Mutations in a minibinder against a MarR family regulator

The binder covers a surface of β-strands, flanking helices and loops on its target, a MarR family transcriptional regulator from Bacteroidota. The target sequence may represent a single domain of that protein.

Target: MNFEKNIGRYIGRLNYLGLKRMNELLTEAGANITADQFRLLTHLWKQDGIPQNQLALHLGRDRAGVTRMVDILENQHIITRIADTNDRRINLIYLTKTGKELETKAAECAQKYLNEMMEDFSEDEKIQFSSLLQRAVTSLKKQR

Starting binder, 80 residues: MLSENVEVKFIGNIPKAKFPGLALLLVRDVRTGEQLYALVVEKEEAERLLREVLADPEALRRHDVFPPEVAERILRVAGR

Predicted complex (target, then binder):
């Protein structure tokens, strides 16, 4: 059915265009991080000191990909790895002062992106869109 | 220990740290086990901050590395 095929296509397009637009906004703001790196940092801004393997789970990414992203952010002095004192094979990821300070600028970029994406939405449509997205995500999590 | 209810840990020799000279200050609610705040700064700054906060918990309000809402939460848990 054309409607059902369009949903999947638009989900893919929205993700691609959203990442592209976030990259542009982050660059324009001088944040010097990518949209993928922003997504990683959102977890740390909520809670510092996350085990690296747990961060990979939150992102839905493999360990090697997260390690590379962590390497890049650490080289930028935004985060640092600290071995867990109870198990030195576990790396805990902490924000530096620079990484903590970056949140405001990055959040402003994200808000601008969301405002642009939903520019033509009524307030009721924004609420409904958020609700339907959350319901869809919850349904997919149940398959695990 | 800042109080009966609040522990401040200093981790000055971070194993495998890419940037030597950094330290971690961890502030934890002892009763719940909740991490109230984590701060990664230069070791000398961390030592100074720790000394100031242990001597006078009101120092949490004076340093901008502690957001106001974090400082107030730590002090509330500490009974101050």
């Amino acid at each position: 059915m054309n409607f059902e095929k369009n949903i999947g296509r638009y989900i893919g397009r929205l993700n691609y265009l959203g990442l592209k637009r976030m990259n542009e906004l982050l660059t324009e703001a001088g944040a010097n991080i990518t949209a993928d790196q922003f997504r990683l940092l959102t977890h740390l801004w909520k809670q510092d000191g996350i085990p690296q393997n747990q961060l990979a789970l939150h992102l839905g990414r493999d360990r090697a990909g997260v390690t590379r992203m962590v390497d890049i952010l650490e080289n930028q002095h935004i985060i640092t790895r600290i071995a867990d004192t109870n198990d030195r094979r576990i790396n805990l990821i902490y924000l530096t002062k620079t990484g903590k300070e970056l949140e405001t600028k990055a959040a402003e970029c994200a808000q601008k992106y969301l405002n642009e994406m939903m520019e033509d939405f009524s307030e009721d449509e924004k609420i409904q869109f958020s609700s339907l997205l959350q319901r869809a995500v919850t349904s997919l999590k149940k398959q695990r | 220990m800042l109080s009966e209810n609040v522990e401040v840990k200093f981790i000055g020799n971070i194993p495998k740290a890419k940037f030597p000279g950094l330290a971690l200050l961890l502030v934890r609610d002892v009763r719940t086990g909740e991490q109230l705040y984590a701060l990664v700064v230069e070791k000398e700054e961390a030592e100074r901050l720790l000394r100031e906060v242990l001597a006078d918990p009101e120092a949490l309000r004076r340093h901008d590395v502690f957001p106001p809402e974090v400082a107030e939460r730590i002090l509330r848990v500490a009974g101050r």

All structures, and the effect of every mutation, come from computational prediction rather than measurement. Each step mutates the best design so far, called the incumbent, and is compared with it. Mutations always refer to the binder.

Step 1. L24Y and A38S alter neighboring strands. Binder Leu24 lies against target Ile82 and Tyr94, while Ala38 contacts target Asp48 and Tyr94 and hydrogen-bonds through its backbone to Lys100. The variant is predicted to bind less tightly than the incumbent and is dropped. It has no reliable docked position. A bulky tyrosine may crowd the site, but the two effects cannot be separated.

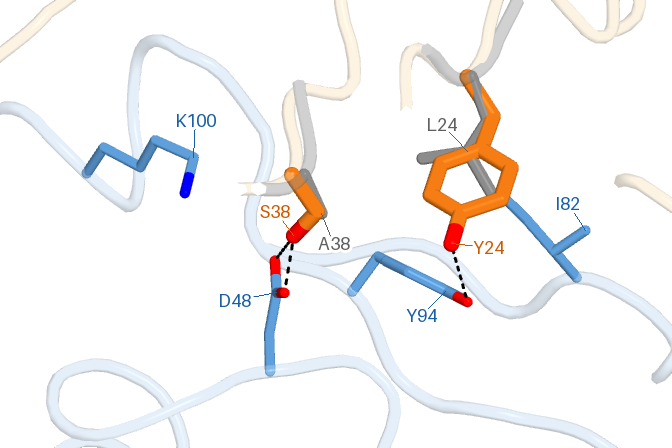
A38S and L24Y with target Asp48, Ile82, Tyr94 and Lys100; in close-ups, old side chains are gray, new ones orange and target residues blue. Dashes in these pictures mark polar contacts in a single prediction; the description keeps to bonds found in a majority of the models.

Step 2. I14S and P15T change a loop in which Ile14 rests on target Ile82 and Pro15 grazes target Arg88. Together they leave predicted binding about where it was, and the incumbent stays. Ser14 contacts target Arg81, with a hydrogen bond between their backbones, while Thr15 finds no lasting partner. Binder Ile11 now meets target Ile82, and Asn13 bonds to target Thr80. The loss of contacts from Lys18 to target Asn75 and from Ala38 to target Asp48 may cancel these gains.

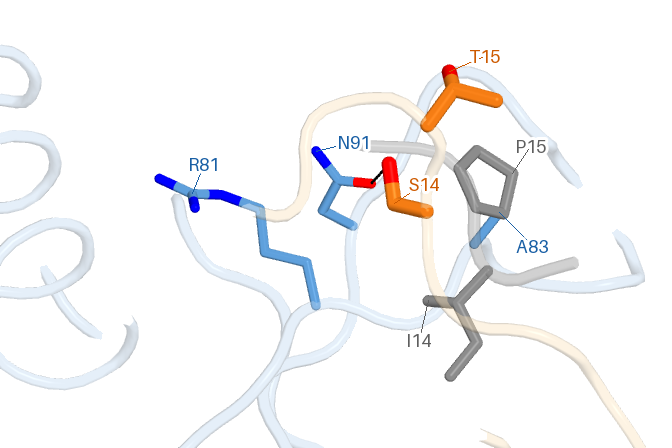
I14S and P15T with target Arg81, Ala83 and Asn91, the old binder superimposed on the new pose.

Step 3. P15I replaces the proline near target Arg88, and L26F replaces a strand leucine that contacts target Tyr94. Judged against the incumbent, the variant's modelled hold is looser, and it is discarded. Its placement is uncertain. Either a freer loop or a larger strand residue could be responsible.

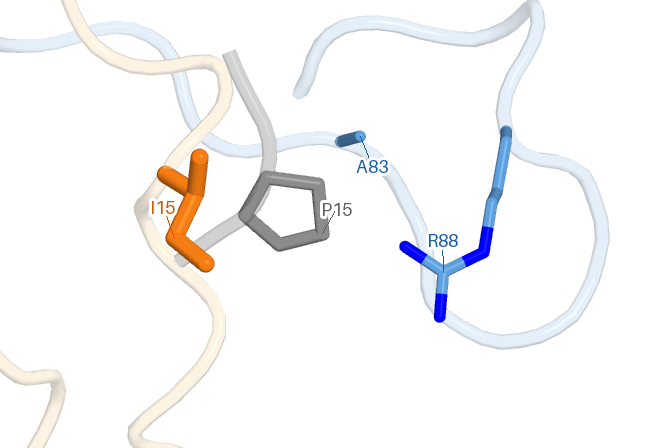
P15I with target Ala83 and Arg88, the variant superimposed on the earlier design's pose.

Step 4. I14T replaces the isoleucine on target Ile82, and A38S adds a hydroxyl beside target Asp48, Tyr94 and Lys100. The pair greatly boosts predicted affinity, and this variant becomes the incumbent. Ser38 hydrogen-bonds to Asp48 and Lys100 while keeping alanine's backbone bond and Tyr94 contact. Thr14 has no stable partner. Binder Ile11 reaches target Thr85, Gln35 gains a bond to Asp48, and Val40 leaves Tyr94. A small hydroxyl that can donate to a carboxylate and accept from an amine plausibly suits this spot, although neither mutation is tested alone.

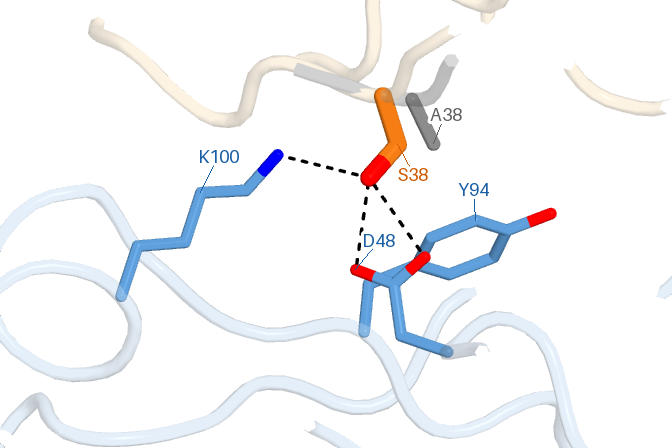
A38S with target Asp48, Tyr94 and Lys100.

Step 5. L26I moves the side-chain branch of Leu26, which now only brushes target Tyr94, closer to the backbone. The predicted advantage goes to the incumbent by a wide margin. Ile26 actually sits more fully against Tyr94, and binder Asn13 gains a bond to the backbone of target Arg81, so the contacts do not explain the loss.

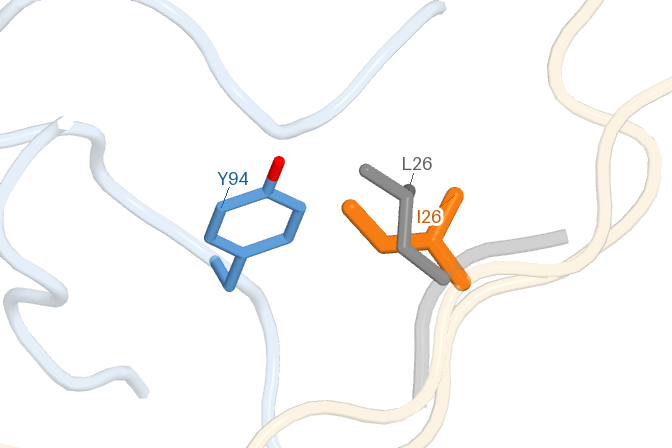
L26I with target Tyr94.

Step 6. L24M changes the leucine on target Ile82 and Tyr94, and V40L enlarges a strand valine lying against target Thr80 and Thr96. In this variant, the computed hold on the target is much weaker, and the incumbent stands. No dependable complex emerges. Both residues remain hydrophobic, which suggests that shape matters at one or both sites.

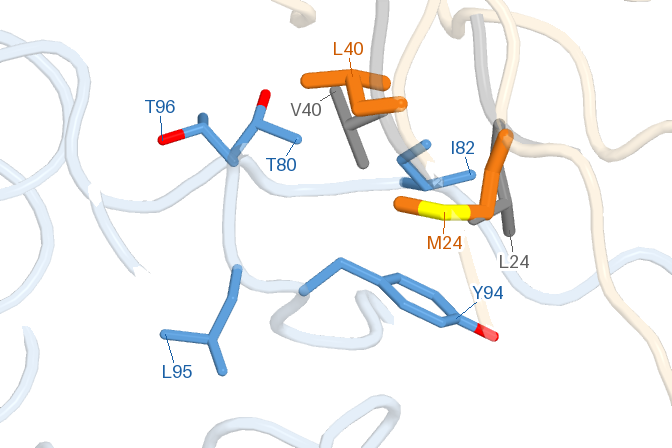
V40L and L24M with target Thr80, Ile82, Tyr94, Leu95 and Thr96.

Step 7. N13D and G21N alter two loop residues. Asn13 lightly touches target Thr80, Arg81 and Ile82, whereas Gly21 has no regular partner. The variant should, by prediction, bind less tightly than the incumbent, and it is set aside. Neither new residue engages the target consistently. Binder Thr14 gains target Ile82, but Ile11 loses target Thr85. Aspartate's inability to donate a side-chain hydrogen bond may contribute, as may the loss of glycine's flexibility.

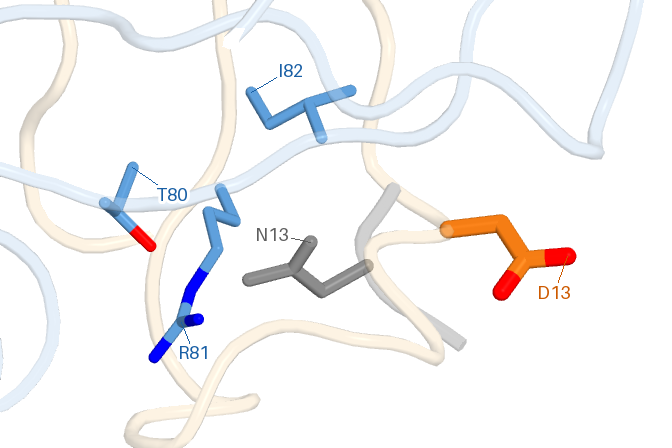
N13D with target Thr80, Arg81 and Ile82.

Step 8. N13D, at the same site beside target Thr80 to Ile82, is paired with F19N, which removes a loop phenylalanine resting on target Glu74 and His77. Placed in the incumbent, they shift predicted binding unfavorably and are not kept. Asn19 hydrogen-bonds to His77, Thr14 meets target Ile82, and Asp13 is again unengaged. The aspartate, shared with step 7, is a suspect but is not isolated.

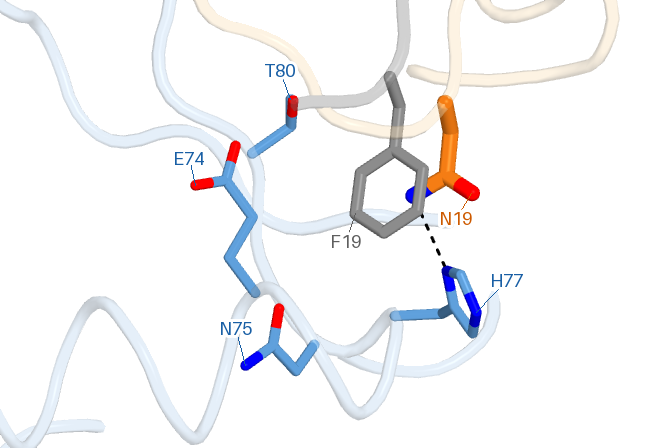
F19N with target Glu74, Asn75, His77 and Thr80.

Step 9. L26F alone puts an aromatic ring where leucine skims target Tyr94. Relative to the incumbent, the variant's predicted grip is far looser, and it is rejected. Phe26 makes equally slight contact, so the interface offers no explanation. Since isoleucine also fares poorly, leucine's shape may matter to the binder's own packing.

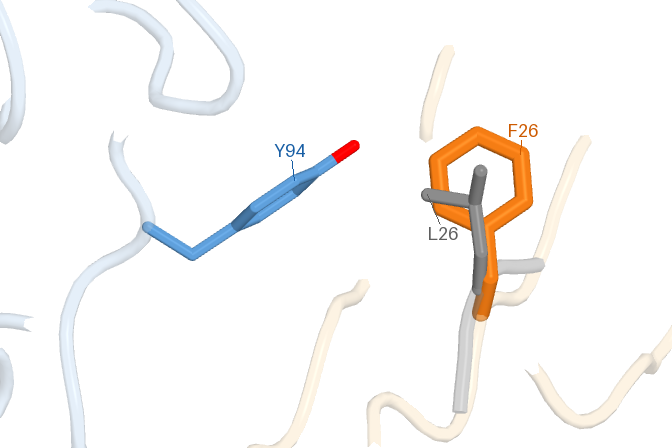
L26F with target Tyr94.

Step 10. I11Q makes the strand residue on target Thr85 polar, and S38F replaces the serine that touches target Tyr94 and bonds to Asp48 and Lys100. The mutations severely compromise predicted affinity and are dropped. The binder cannot be placed with confidence. Phenylalanine lacks the hydroxyl and probably crowds the charged pair, though Gln11 may share the blame.

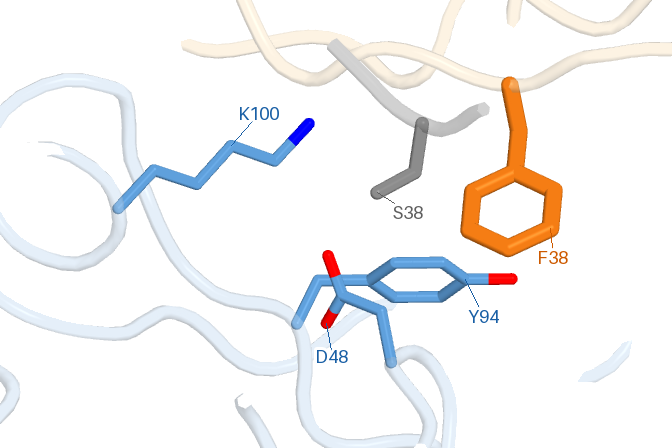
S38F with target Asp48, Tyr94 and Lys100.

Step 11. K18R changes a loop lysine that contacts target Glu74, bonds to Asn75 and lies near the like-charged Arg81. L22Y enlarges a strand residue that grazes target Thr80. On computed binding, the incumbent has the advantage and is retained. Arg18 keeps lysine's contacts and forms salt bridges with target Asp71 and Glu74, while Tyr22 is disengaged. The binder shifts: Lys16 reaches target Arg81, but Ile11 leaves target Thr85 and Phe19 leaves Glu74. The salt bridges apparently do not repay that displacement, whichever mutation causes it.

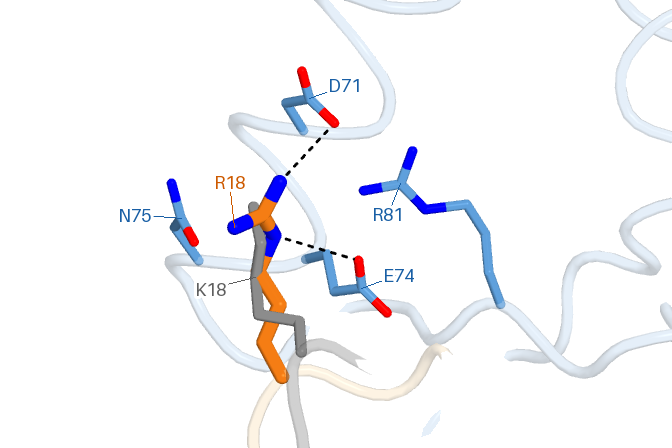
K18R with target Asp71, Glu74, Asn75 and Arg81.

Step 12. L24H introduces a polar ring where leucine meets target Ile82 and Tyr94. The modelled hold is much weaker, and the incumbent remains. As with tyrosine and methionine here, no convincing binding arrangement is found. This single mutation implicates position 24 directly, and the series suggests that the patch favors both leucine's nonpolar character and its shape.

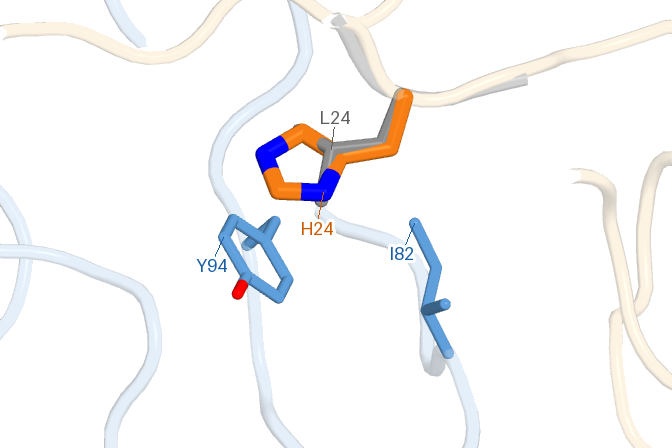
L24H with target Ile82 and Tyr94.

Step 13. K18L removes the positive charge next to target Glu74, Asn75 and Arg81. The variant is expected to bind far less tightly than the incumbent and is discarded. Its docking is unresolved. Leucine ends any repulsion from Arg81, but it probably suits the acidic, polar helix surface poorly.

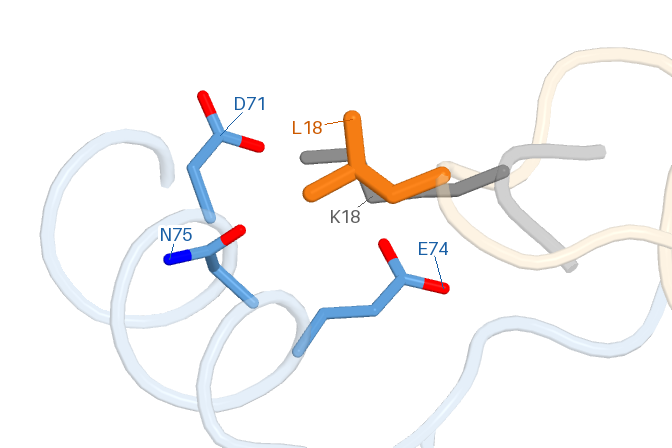
K18L with target Asp71, Glu74 and Asn75.

Step 14. K18R, at the lysine beside target Glu74 and Asn75, is combined with L26F, at the edge of target Tyr94. In the incumbent, the pair shifts predicted binding sharply for the worse and is not adopted. The complex is poorly defined. L26F is costly alone, so this says little about arginine.

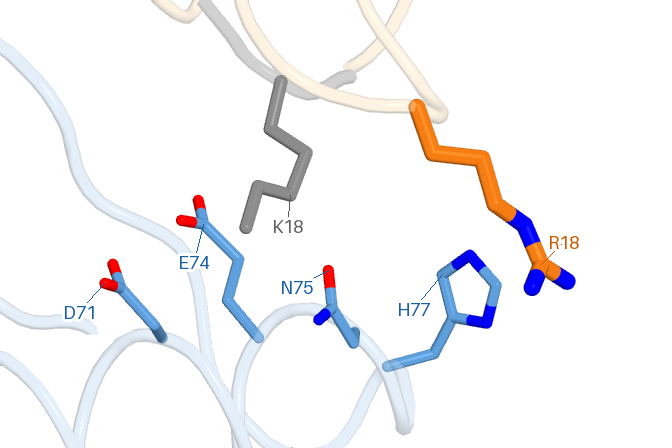
K18R with target Asp71, Glu74, Asn75 and His77, the variant superimposed on the earlier design's pose.

Step 15. L26I, bordering target Tyr94, is joined by E69D, which shortens a helix residue with no persistent target contact. The variant's computed hold is far looser than the incumbent's, and it is dropped. Ile26 only brushes Tyr94, and Asp69 stays uninvolved. Binder Val65 gains target Lys97, but Ile11 loses target Thr85 and Ser38 loses a bond to target Lys100. Given step 5, L26I could account for the decline.

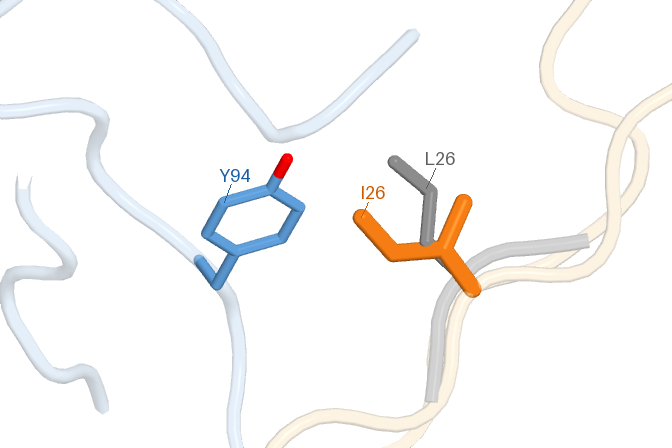
L26I with target Tyr94.

Step 16. N13Q lengthens the amide that lightly touches target Thr80, Arg81 and Ile82. The mutation boosts predicted affinity and is carried into a new incumbent. Gln13 hydrogen-bonds to Thr80 and to the backbone of Arg81. The extra methylene probably brings the amide within reach of the target strand, whereas aspartate is no longer than asparagine.

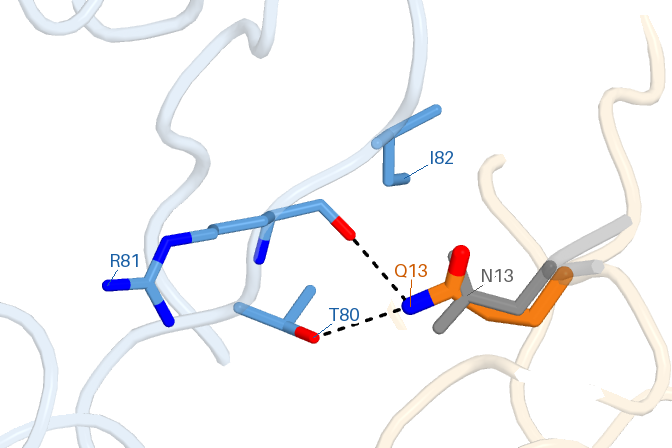
N13Q with target Thr80, Arg81 and Ile82.

Step 17. K18R replaces the lysine at target Glu74 and Asn75, and V40A trims the valine on target Thr80 and Thr96. The predicted comparison strongly favors the incumbent, which stays. Arg18 contacts Glu74 and forms a salt bridge with target Asp71, but lacks the Asn75 bond and remains near Arg81. Ala40 keeps Thr96, gives up Thr80 and bonds backbone to backbone with target Leu95. Binder Leu22 gains Thr80 and Leu39 gains target Lys97 and Lys100, while Ser38 loses a bond to Lys100. That loss and the reduced packing at position 40 may outweigh the gains, but neither mutation is isolated.

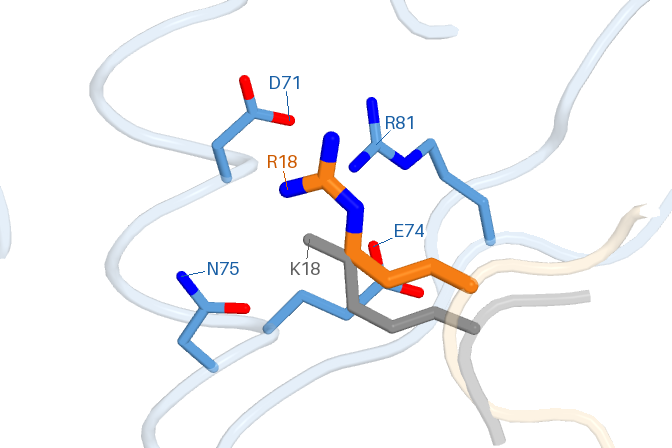
K18R with target Asp71, Glu74, Asn75 and Arg81.

Step 18. I11M replaces the isoleucine on target Thr85, and F19N replaces the phenylalanine on target Glu74 and His77. The predicted hold is stronger, and the variant becomes the incumbent. Met11 spans target Ile82 and Thr85. Asn19 contacts Glu74 and hydrogen-bonds to target Thr80 and the backbones of Glu74 and Ile79. Binder Gly12 and Thr14 form backbone bonds with target Ala83 and Arg81, respectively, and Thr14 also rests against Arg81. Gln13 loses its Arg81 bond, while Lys18 loses its Asn75 bond but escapes the charge of Arg81. The loop appears to seat more closely along the target strand. Since F19N also occurs in the weaker variant of step 8, any benefit from it may depend on its neighbors.

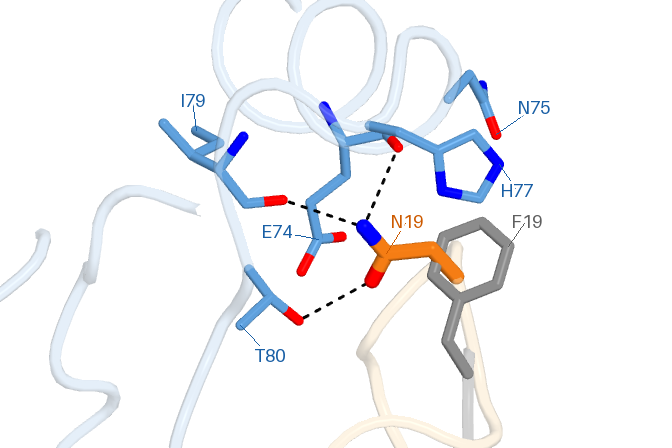
F19N with target Glu74, Asn75, His77, Ile79 and Thr80.

The best design overall is that of step 18, carrying I11M, N13Q, I14T, F19N and A38S. Its interface is modelled with confidence, and it is predicted to bind far better than the starting binder.

Final binder: MLSENVEVKFMGQTPKAKNPGLALLLVRDVRTGEQLYSLVVEKEEAERLLREVLADPEALRRHDVFPPEVAERILRVAGR

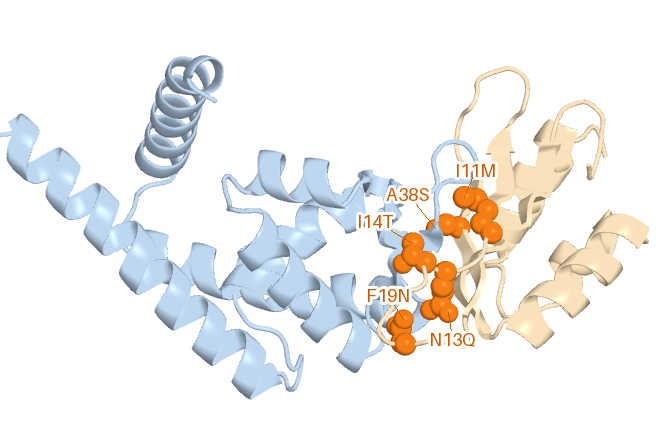
The final complex, with the target pale blue, the binder pale orange and side chains that differ from the start as orange spheres.

The predictions favor a nonpolar center surrounded by well-placed polar groups. Target Ile82 and Tyr94 are best met by leucine at binder position 24, with valine at 40 against target Thr80 and Thr96. Leucine is also preferred at 26, despite its slight contact. Target Asp48 and Lys100 suit a small hydroxyl at 38, supported by binder Gln35 bonding to target Gln47 and Asp48.

Along the target strand, the favored design has a flexible nonpolar methionine at 11, backbone bonds from Gly12 and Thr14, and amides at 13 and 19 bonding to target Thr80. The helix bearing target Asp71, Glu74 and Asn75 favors lysine at 18. Of the adopted mutations, only N13Q is supported in isolation.

The clearest changes to avoid are histidine at 24, isoleucine or phenylalanine at 26, and leucine at 18. Paired mutations also argue, less firmly, against tyrosine or methionine at 24, aspartate at 13, phenylalanine at 38, resizing Val40, and arginine at 18, even when it adds salt bridges.